Student: The target is a bacterial hydroxypyruvate isomerase, with this sequence: MPDTSRYSAHIGYLFNELPLESRIEAARAAGFAAVEHPAPYSVPAKTMAALLRDAGLPYVQFGLRSGNAARGEKGIAIFPDRRDEFRANLAEGLDYAEAIGVRMLHAMAGVLPEAERKPEHRACYLENLRLAAGEAEKRGIRIIVEAMSPAAVPDYFLPTAASAREAIAEAGHPNLGLLLDVFHTVAAGDDPITAIHASREMIAHVHIADHPGRHEPGSGTIDYDAVRSALAEIGYTGFIGCEYVPAGATADGLGWMPQRP

The starting nanobody, numbered sequentially along its chain, is: QVQLVETGGGLVQAGGSLRLSCATSGFTPMIEVRGWYRQAPGKERELVASIDNFDEAEYADSVKGRFTISRDNAKNTISLEMNSLKPDDTAVYYCNIRLLGPDRSENWGQGTQVTVSS

Predicted starting complex, target first:
Amino acid sequence: MPDTSRYSAHIGYLFNELPLESRIEAARAAGFAAVEHPAPYSVPAKTMAALLRDAGLPYVQFGLRSGNAARGEKGIAIFPDRRDEFRANLAEGLDYAEAIGVRMLHAMAGVLPEAERKPEHRACYLENLRLAAGEAEKRGIRIIVEAMSPAAVPDYFLPTAASAREAIAEAGHPNLGLLLDVFHTVAAGDDPITAIHASREMIAHVHIADHPGRHEPGSGTIDYDAVRSALAEIGYTGFIGCEYVPAGATADGLGWMPQRP
Amino acid sequence: QVQLVETGGGLVQAGGSLRLSCATSGFTPMIEVRGWYRQAPGKERELVASIDNFDEAEYADSVKGRFTISRDNAKNTISLEMNSLKPDDTAVYYCNIRLLGPDRSENWGQGTQVTVSS
């Protein structure tokens, strides 16, 4: 089968020109094997389940509610005074995931300038990760974490793939996994091939975009043939999430995909 | 450069409604967050409502249940539907976008006056 059988459309970015509910069929029509959207909550779960069933596509992952984006928040898991909010967000995310058949949830860490960080922020984060991983495991759902490069998200608590691997290892819960984002890895100045091999025991999902620009694969300098080979070498068989800013209309920029319908 | 133009402000009686609209023009890289802010005389500018590129909305406590933010991707517009208006809602309302990127640039409209009479 062509490699397109593993590509997931991140419909928060792809097909963003369409209403959210229309993006799933657009992804199917374009030849994607799955969809993902980090924040599906504006659509009732029964409606989302029906859209997925009608398109015949799985939904790969979404995020726990992650705070107020207008205030620059990207996750609340590091903040001790927001533990009750984190628990409520976890419960809501797990219920929604179960209703639509999603098996991975992303728990964003948080944004905090390094000068304001104290040991209790990391301690709180690890405690929340263990809680989330344990609760999700009861429902057959995995918790994933992603590093976000400083250029894209200043002061994110996990700026590199190594920092995310360290947090997962320190939390020590087997139901935690890594979302390896190739764009953020390169944007942080790291070699994505090295990062893939270092992540072999933890990798649960992959996101791709090109660098510079965060556009379609092939629009920048990342060697995606080498990336795909490295993923194969570590035995990765999961989806590859396409999280990039289309340079034009989404459908016009899909020539990078090996086979399209 | 991105340009933001607000419309829909004006004078309205308490309990009334207004709909603000903000049109974006020019080359626009991907937008991370869209928002409406307001500034009353003698007060700091405050966030009223925001919507991200995943259609998740957030509201100030003072407007929850009365205001609704939305966007129209086809028209490149951001709207704020304001119901059950109170005199305390009197302010200049500003449209704002935050772009993706290392600088996290913000762009502001010129503002539109909303006056709610008692």

Tutor: The structures and effects on binding that we discuss are all predicted by computation, not measured.

Student: How does the mutant with E32D in CDR1 and F54Q in CDR2 fare?

Tutor: It is inferior to the starting design by the score. One edit shortens an acidic side chain, and the other trades an aromatic ring for a polar amide. Neither design has a reliable predicted pose, so there are no contacts to compare, and we cannot separate the two edits.

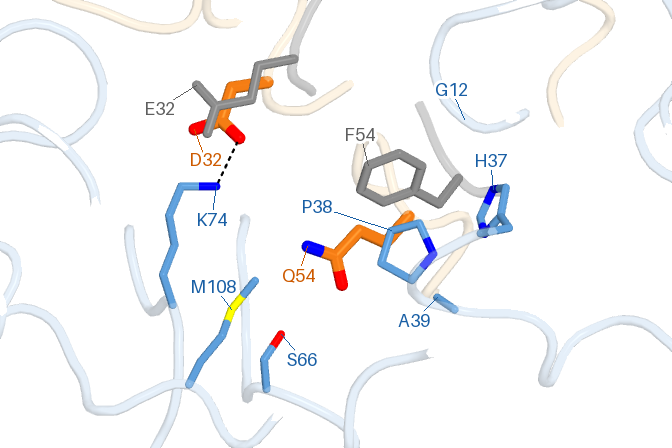
F54Q and E32D are shown with target Gly12, His37, Pro38, Ala39 and Lys74, with old side chains gray, new ones orange and target residues blue. Dashes in these pictures mark polar contacts in a single prediction; the text counts only contacts that most of the models share.

Student: What about S50R, in CDR2?

Tutor: By the score, it is inferior. A small hydroxyl side chain gives way to a long, positive one. Bulk or charge might be the trouble, but the binder's placement is too uncertain to tell.

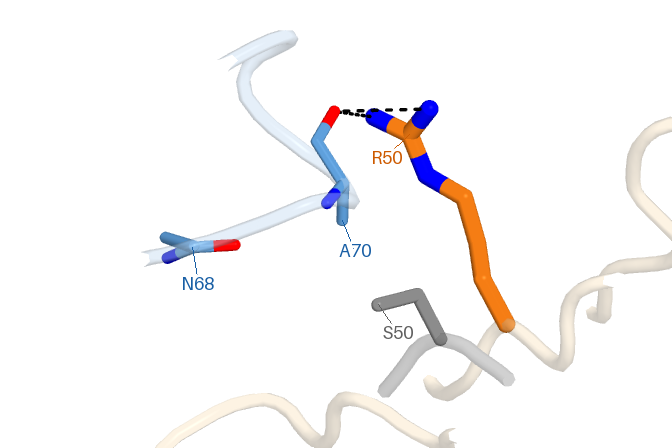
S50R is shown with target Asn68 and Ala70.

Student: And E58L in CDR2 together with L100Q in CDR3?

Tutor: The score is about level, so the starting design remains the running best. One site loses a charge and the other becomes polar. With no dependable pose, we cannot tell whether both edits are harmless or their effects cancel.

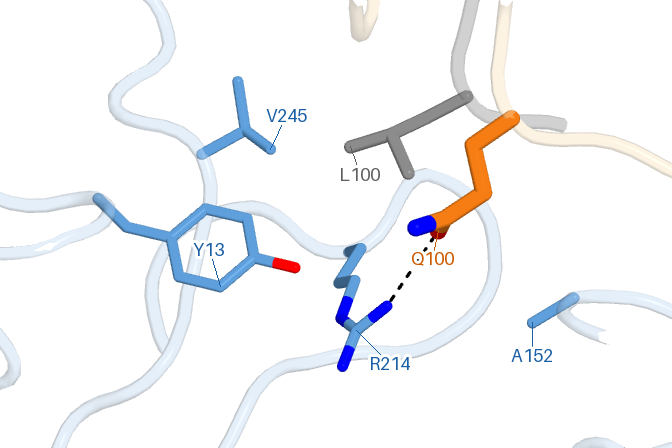
L100Q is shown with target Tyr13, Ala152, Arg214 and Val245.

Student: What does E32N do on its own?

Tutor: It gives a mutant that is inferior by the score. Asparagine is shorter than glutamate and neutral, so the binder may benefit from an acid here, although the pose is too doubtful to identify a partner.

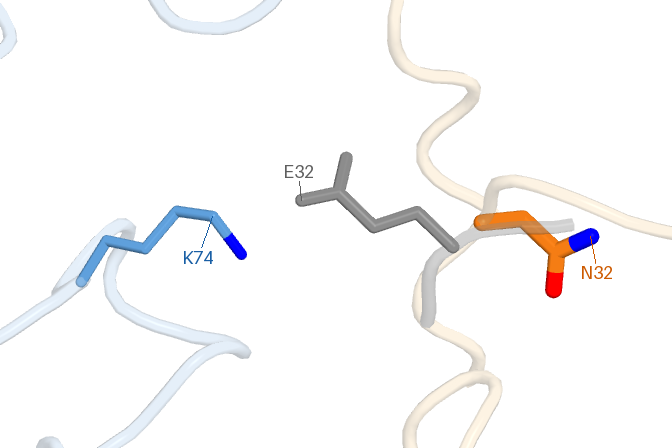
E32N is shown with target Lys74.

Student: Suppose we combine F54W with R104L in CDR3.

Tutor: That pair leaves the score essentially unchanged. Position 54 stays aromatic with a larger ring system, while position 104 loses its charge but keeps a sizeable side chain. The combination seems tolerated, though it brings no trustworthy pose.

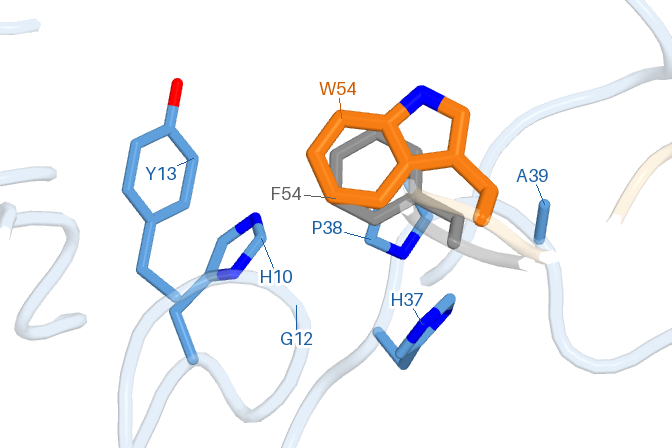
F54W is shown with target His10, Gly12, Tyr13, His37, Pro38 and Ala39.

Student: And R104G alone?

Tutor: This one is inferior by the score. Glycine removes the side chain and makes the loop more flexible. Since the mutant with leucine held level, bulk or loop stiffness may matter more here than charge, but there are no reliable contacts to check that against.

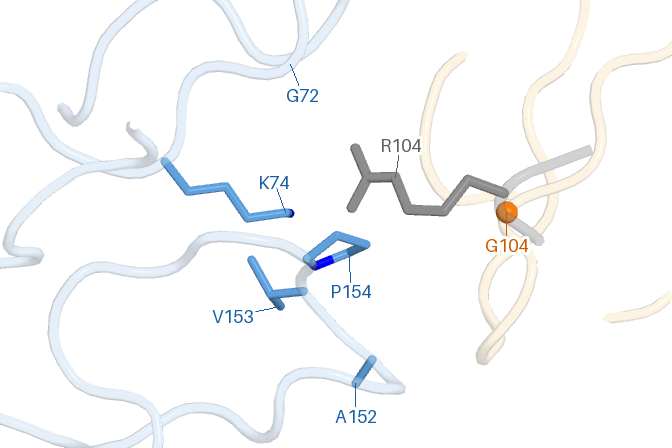
R104G is shown with target Gly72, Lys74, Ala152, Val153 and Pro154.

Student: What happens with E32Q plus R98N in CDR3?

Tutor: The score marks it as inferior. Both edits replace charged groups with neutral amides. That fits a preference for an acid at position 32, but losing the binder's Arg98 could equally be responsible, and the pose remains unresolved.

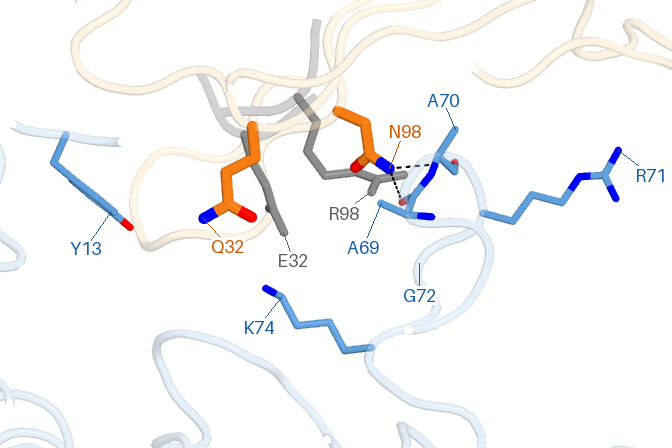
R98N and E32Q are shown with target Tyr13, Ala69, Ala70, Arg71, Gly72 and Lys74.

Student: How about V33I, in CDR1?

Tutor: The score hardly moves. Isoleucine keeps valine's branched, hydrophobic character and adds a single carbon. This conservative edit leaves the binder's placement uncertain.

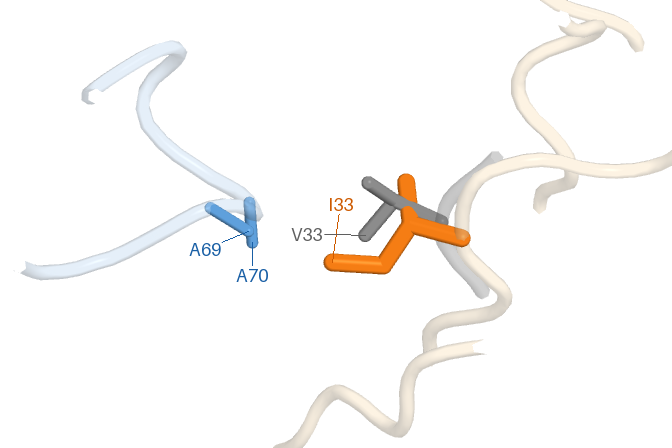
V33I is shown with target Ala69 and Ala70.

Student: And V33G with S50V?

Tutor: Together they are inferior by the score, and we still keep the starting design. Position 33 loses its hydrophobic side chain while position 50 gains one. Either could be costly, and without a credible pose the contacts cannot decide it.

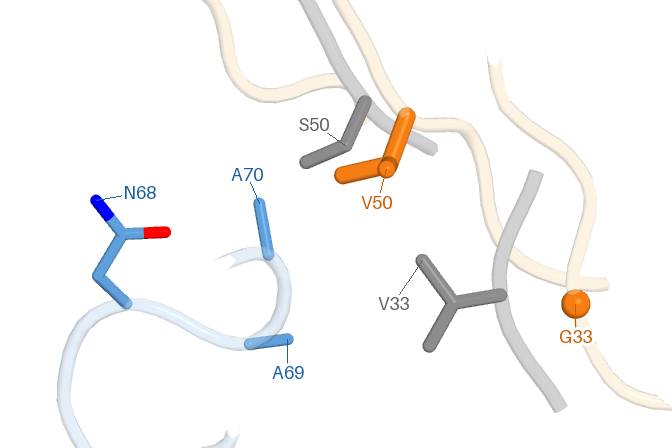
V33G and S50V are shown with target Asn68, Ala69 and Ala70.

Student: What comes of R34E, in CDR1?

Tutor: This mutant is superior by the score and becomes the running best. There is now a pose we can interpret, yet the binder's Glu34 makes no consistent contact with the target, so its contacts do not explain the gain. Reversing the charge might help indirectly, by changing how the loops sit or by easing the approach to positive target residues.

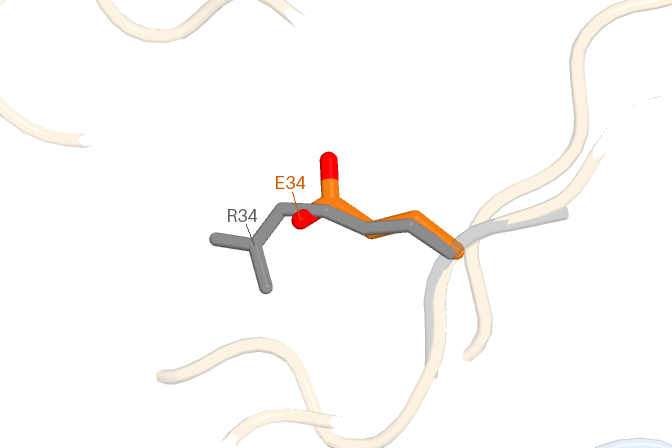
R34E is shown with no target residue close enough to draw.

Student: What if we add P29D and M30E, both in CDR1?

Tutor: The result is superior by the score, and both edits are carried forward. The binder's Met30 packs against target Tyr13 and Val245. Glu30 keeps that packing, and adds a hydrogen bond to Tyr13 and a salt bridge to target Arg214. Glutamate seems well suited, with a carbon stem for the hydrophobic surface and a charged tip for the polar partners.

Position 29 has no stable target contact as either proline or aspartate, but it could affect loop shape, so Glu30 cannot take sole credit. The gain comes despite two losses: the salt bridge from binder Glu32 to target Lys74, and the hydrogen bond from binder Asn73 to target Asn16.

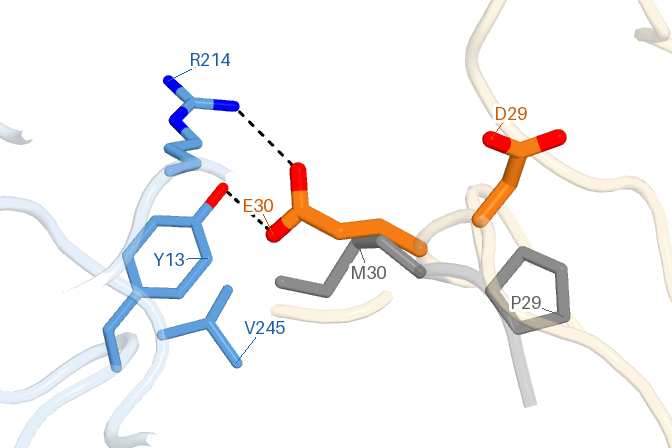
M30E and P29D are shown with target Tyr13, Arg214 and Val245, with the old binder laid onto the new pose.

Student: How do E32D and E58D do on that background?

Tutor: They make a new running best, superior by the score. The binder's Glu32 only packs against target Lys74, whereas Asp32 forms a salt bridge with it, perhaps because the shorter side chain places its charge better. At position 58, glutamate grazes target Gly67, and aspartate also brushes Asn68 and Ala69.

The salt bridge is a plausible explanation, though the edits are not isolated. E32D also appears in the inferior mutant with F54Q, so its value may depend on the accompanying edits and the pose.

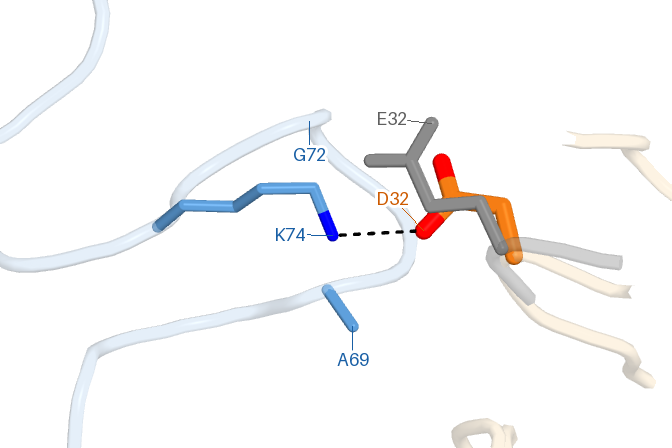
E32D is shown with target Ala69, Gly72 and Lys74.

Student: What about D52S, in CDR2?

Tutor: By the score it is superior, so it joins the running best. Aspartate and serine both make only glancing contact with target Ala69, which leaves the gain unexplained by contacts. One possibility is that a small neutral group sits more comfortably than a charge that has no partner on the target.

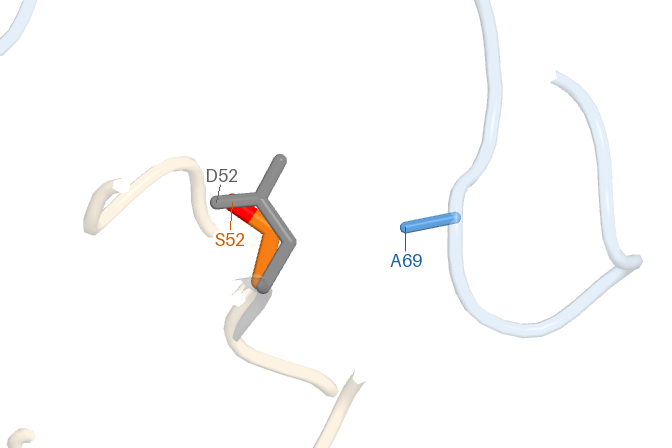
D52S is shown with target Ala69.

Student: And D32A together with V33M?

Tutor: That mutant is far inferior by the score, and it adopts a different pose. The salt bridge from binder Asp32 to target Lys74 disappears, and Ala32 finds no lasting contact. Binder Val33 packs against target Ala69 and Ala70, whereas Met33 lies against Val245. Losing the acid and lengthening its neighbour may together dislodge CDR1 from this patch, but we cannot divide the blame. Neither edit is kept.

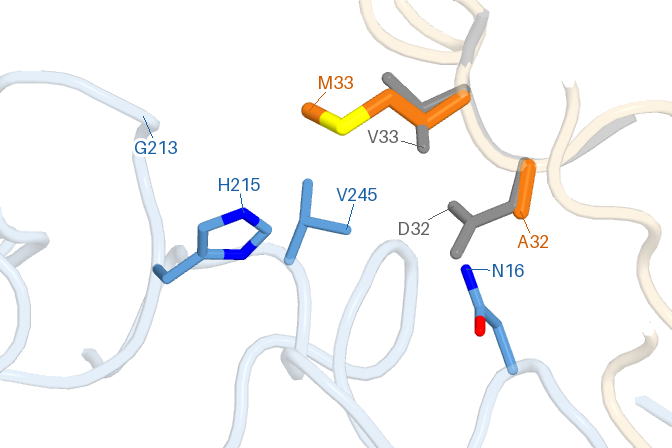
V33M and D32A are shown with target Asn16, Gly213, His215 and Val245, with the old binder laid onto the new pose.

Student: What does P102L do in CDR3?

Tutor: It comes out about even by the score, so the running best stays. The binder's Pro102 lightly touches target Ala151 and Pro154, while Leu102 has no persistent contact. Packing between framework Leu47 and target Ala70 is also lost. These contacts may contribute little.

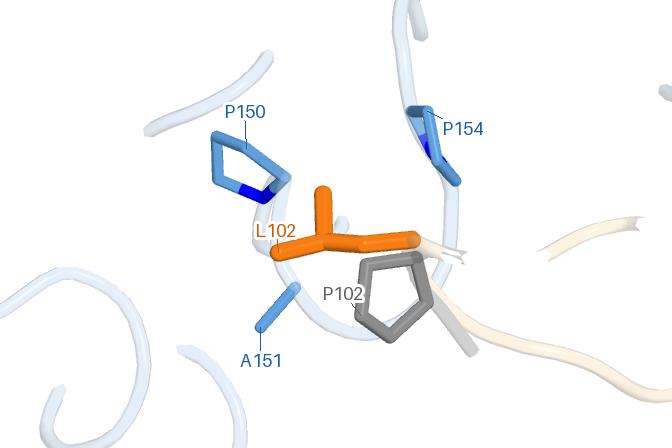
P102L is shown with target Pro150, Ala151 and Pro154.

Student: Which design is best overall?

Tutor: The one carrying P29D, M30E, E32D, R34E, D52S and E58D. It is far superior to the start by the score, although its predicted interface is only moderately confident. Its sequence is: QVQLVETGGGLVQAGGSLRLSCATSGFTDEIDVEGWYRQAPGKERELVASISNFDEADYADSVKGRFTISRDNAKNTISLEMNSLKPDDTAVYYCNIRLLGPDRSENWGQGTQVTVSS

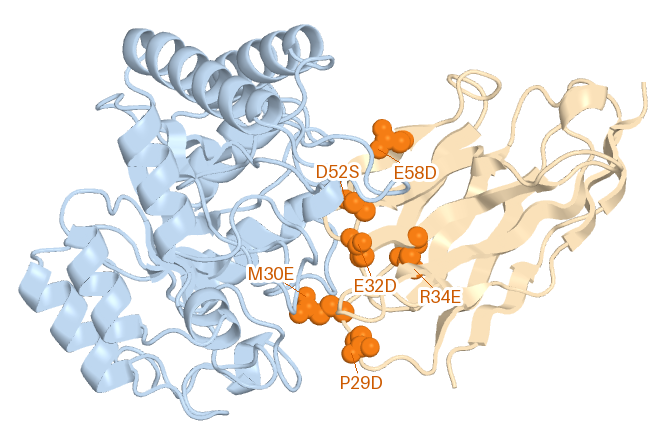
The whole final complex is shown with the target pale blue, the binder pale orange and side chains that differ from the start as orange spheres.

Student: So what does this target want from a binder?

Tutor: The predictions favor acids placed opposite its positive residues. In CDR1, binder Glu30 pairs with target Arg214 while engaging Tyr13 and Val245, and binder Asp32 pairs with target Lys74. In CDR2, binder Asp55 pairs with target Arg23, and binder Glu56 pairs with target Arg65 while resting against Ala39. Those two CDR2 acids are never varied, so their importance is inferred from the model alone.

Packing supports these pairs. A compact, branched residue such as binder Val33 suits target Ala69 and Ala70, with binder Leu47 also against Ala70. An aromatic ring at binder position 54 covers target His10, Gly12, Tyr13 and Pro38, and binder Arg104 lies against target Pro154. Binder Arg98 hydrogen bonds to the backbone of target Ala69 and Ala70, and binder Asn73 to the backbone of target Asn16.

The predictions also favor glutamate over arginine at binder position 34 and serine over aspartate at 52, for reasons the contacts do not reveal. They argue against arginine at 50, glycine at 104 and neutralizing position 32, especially when Val33 also becomes methionine.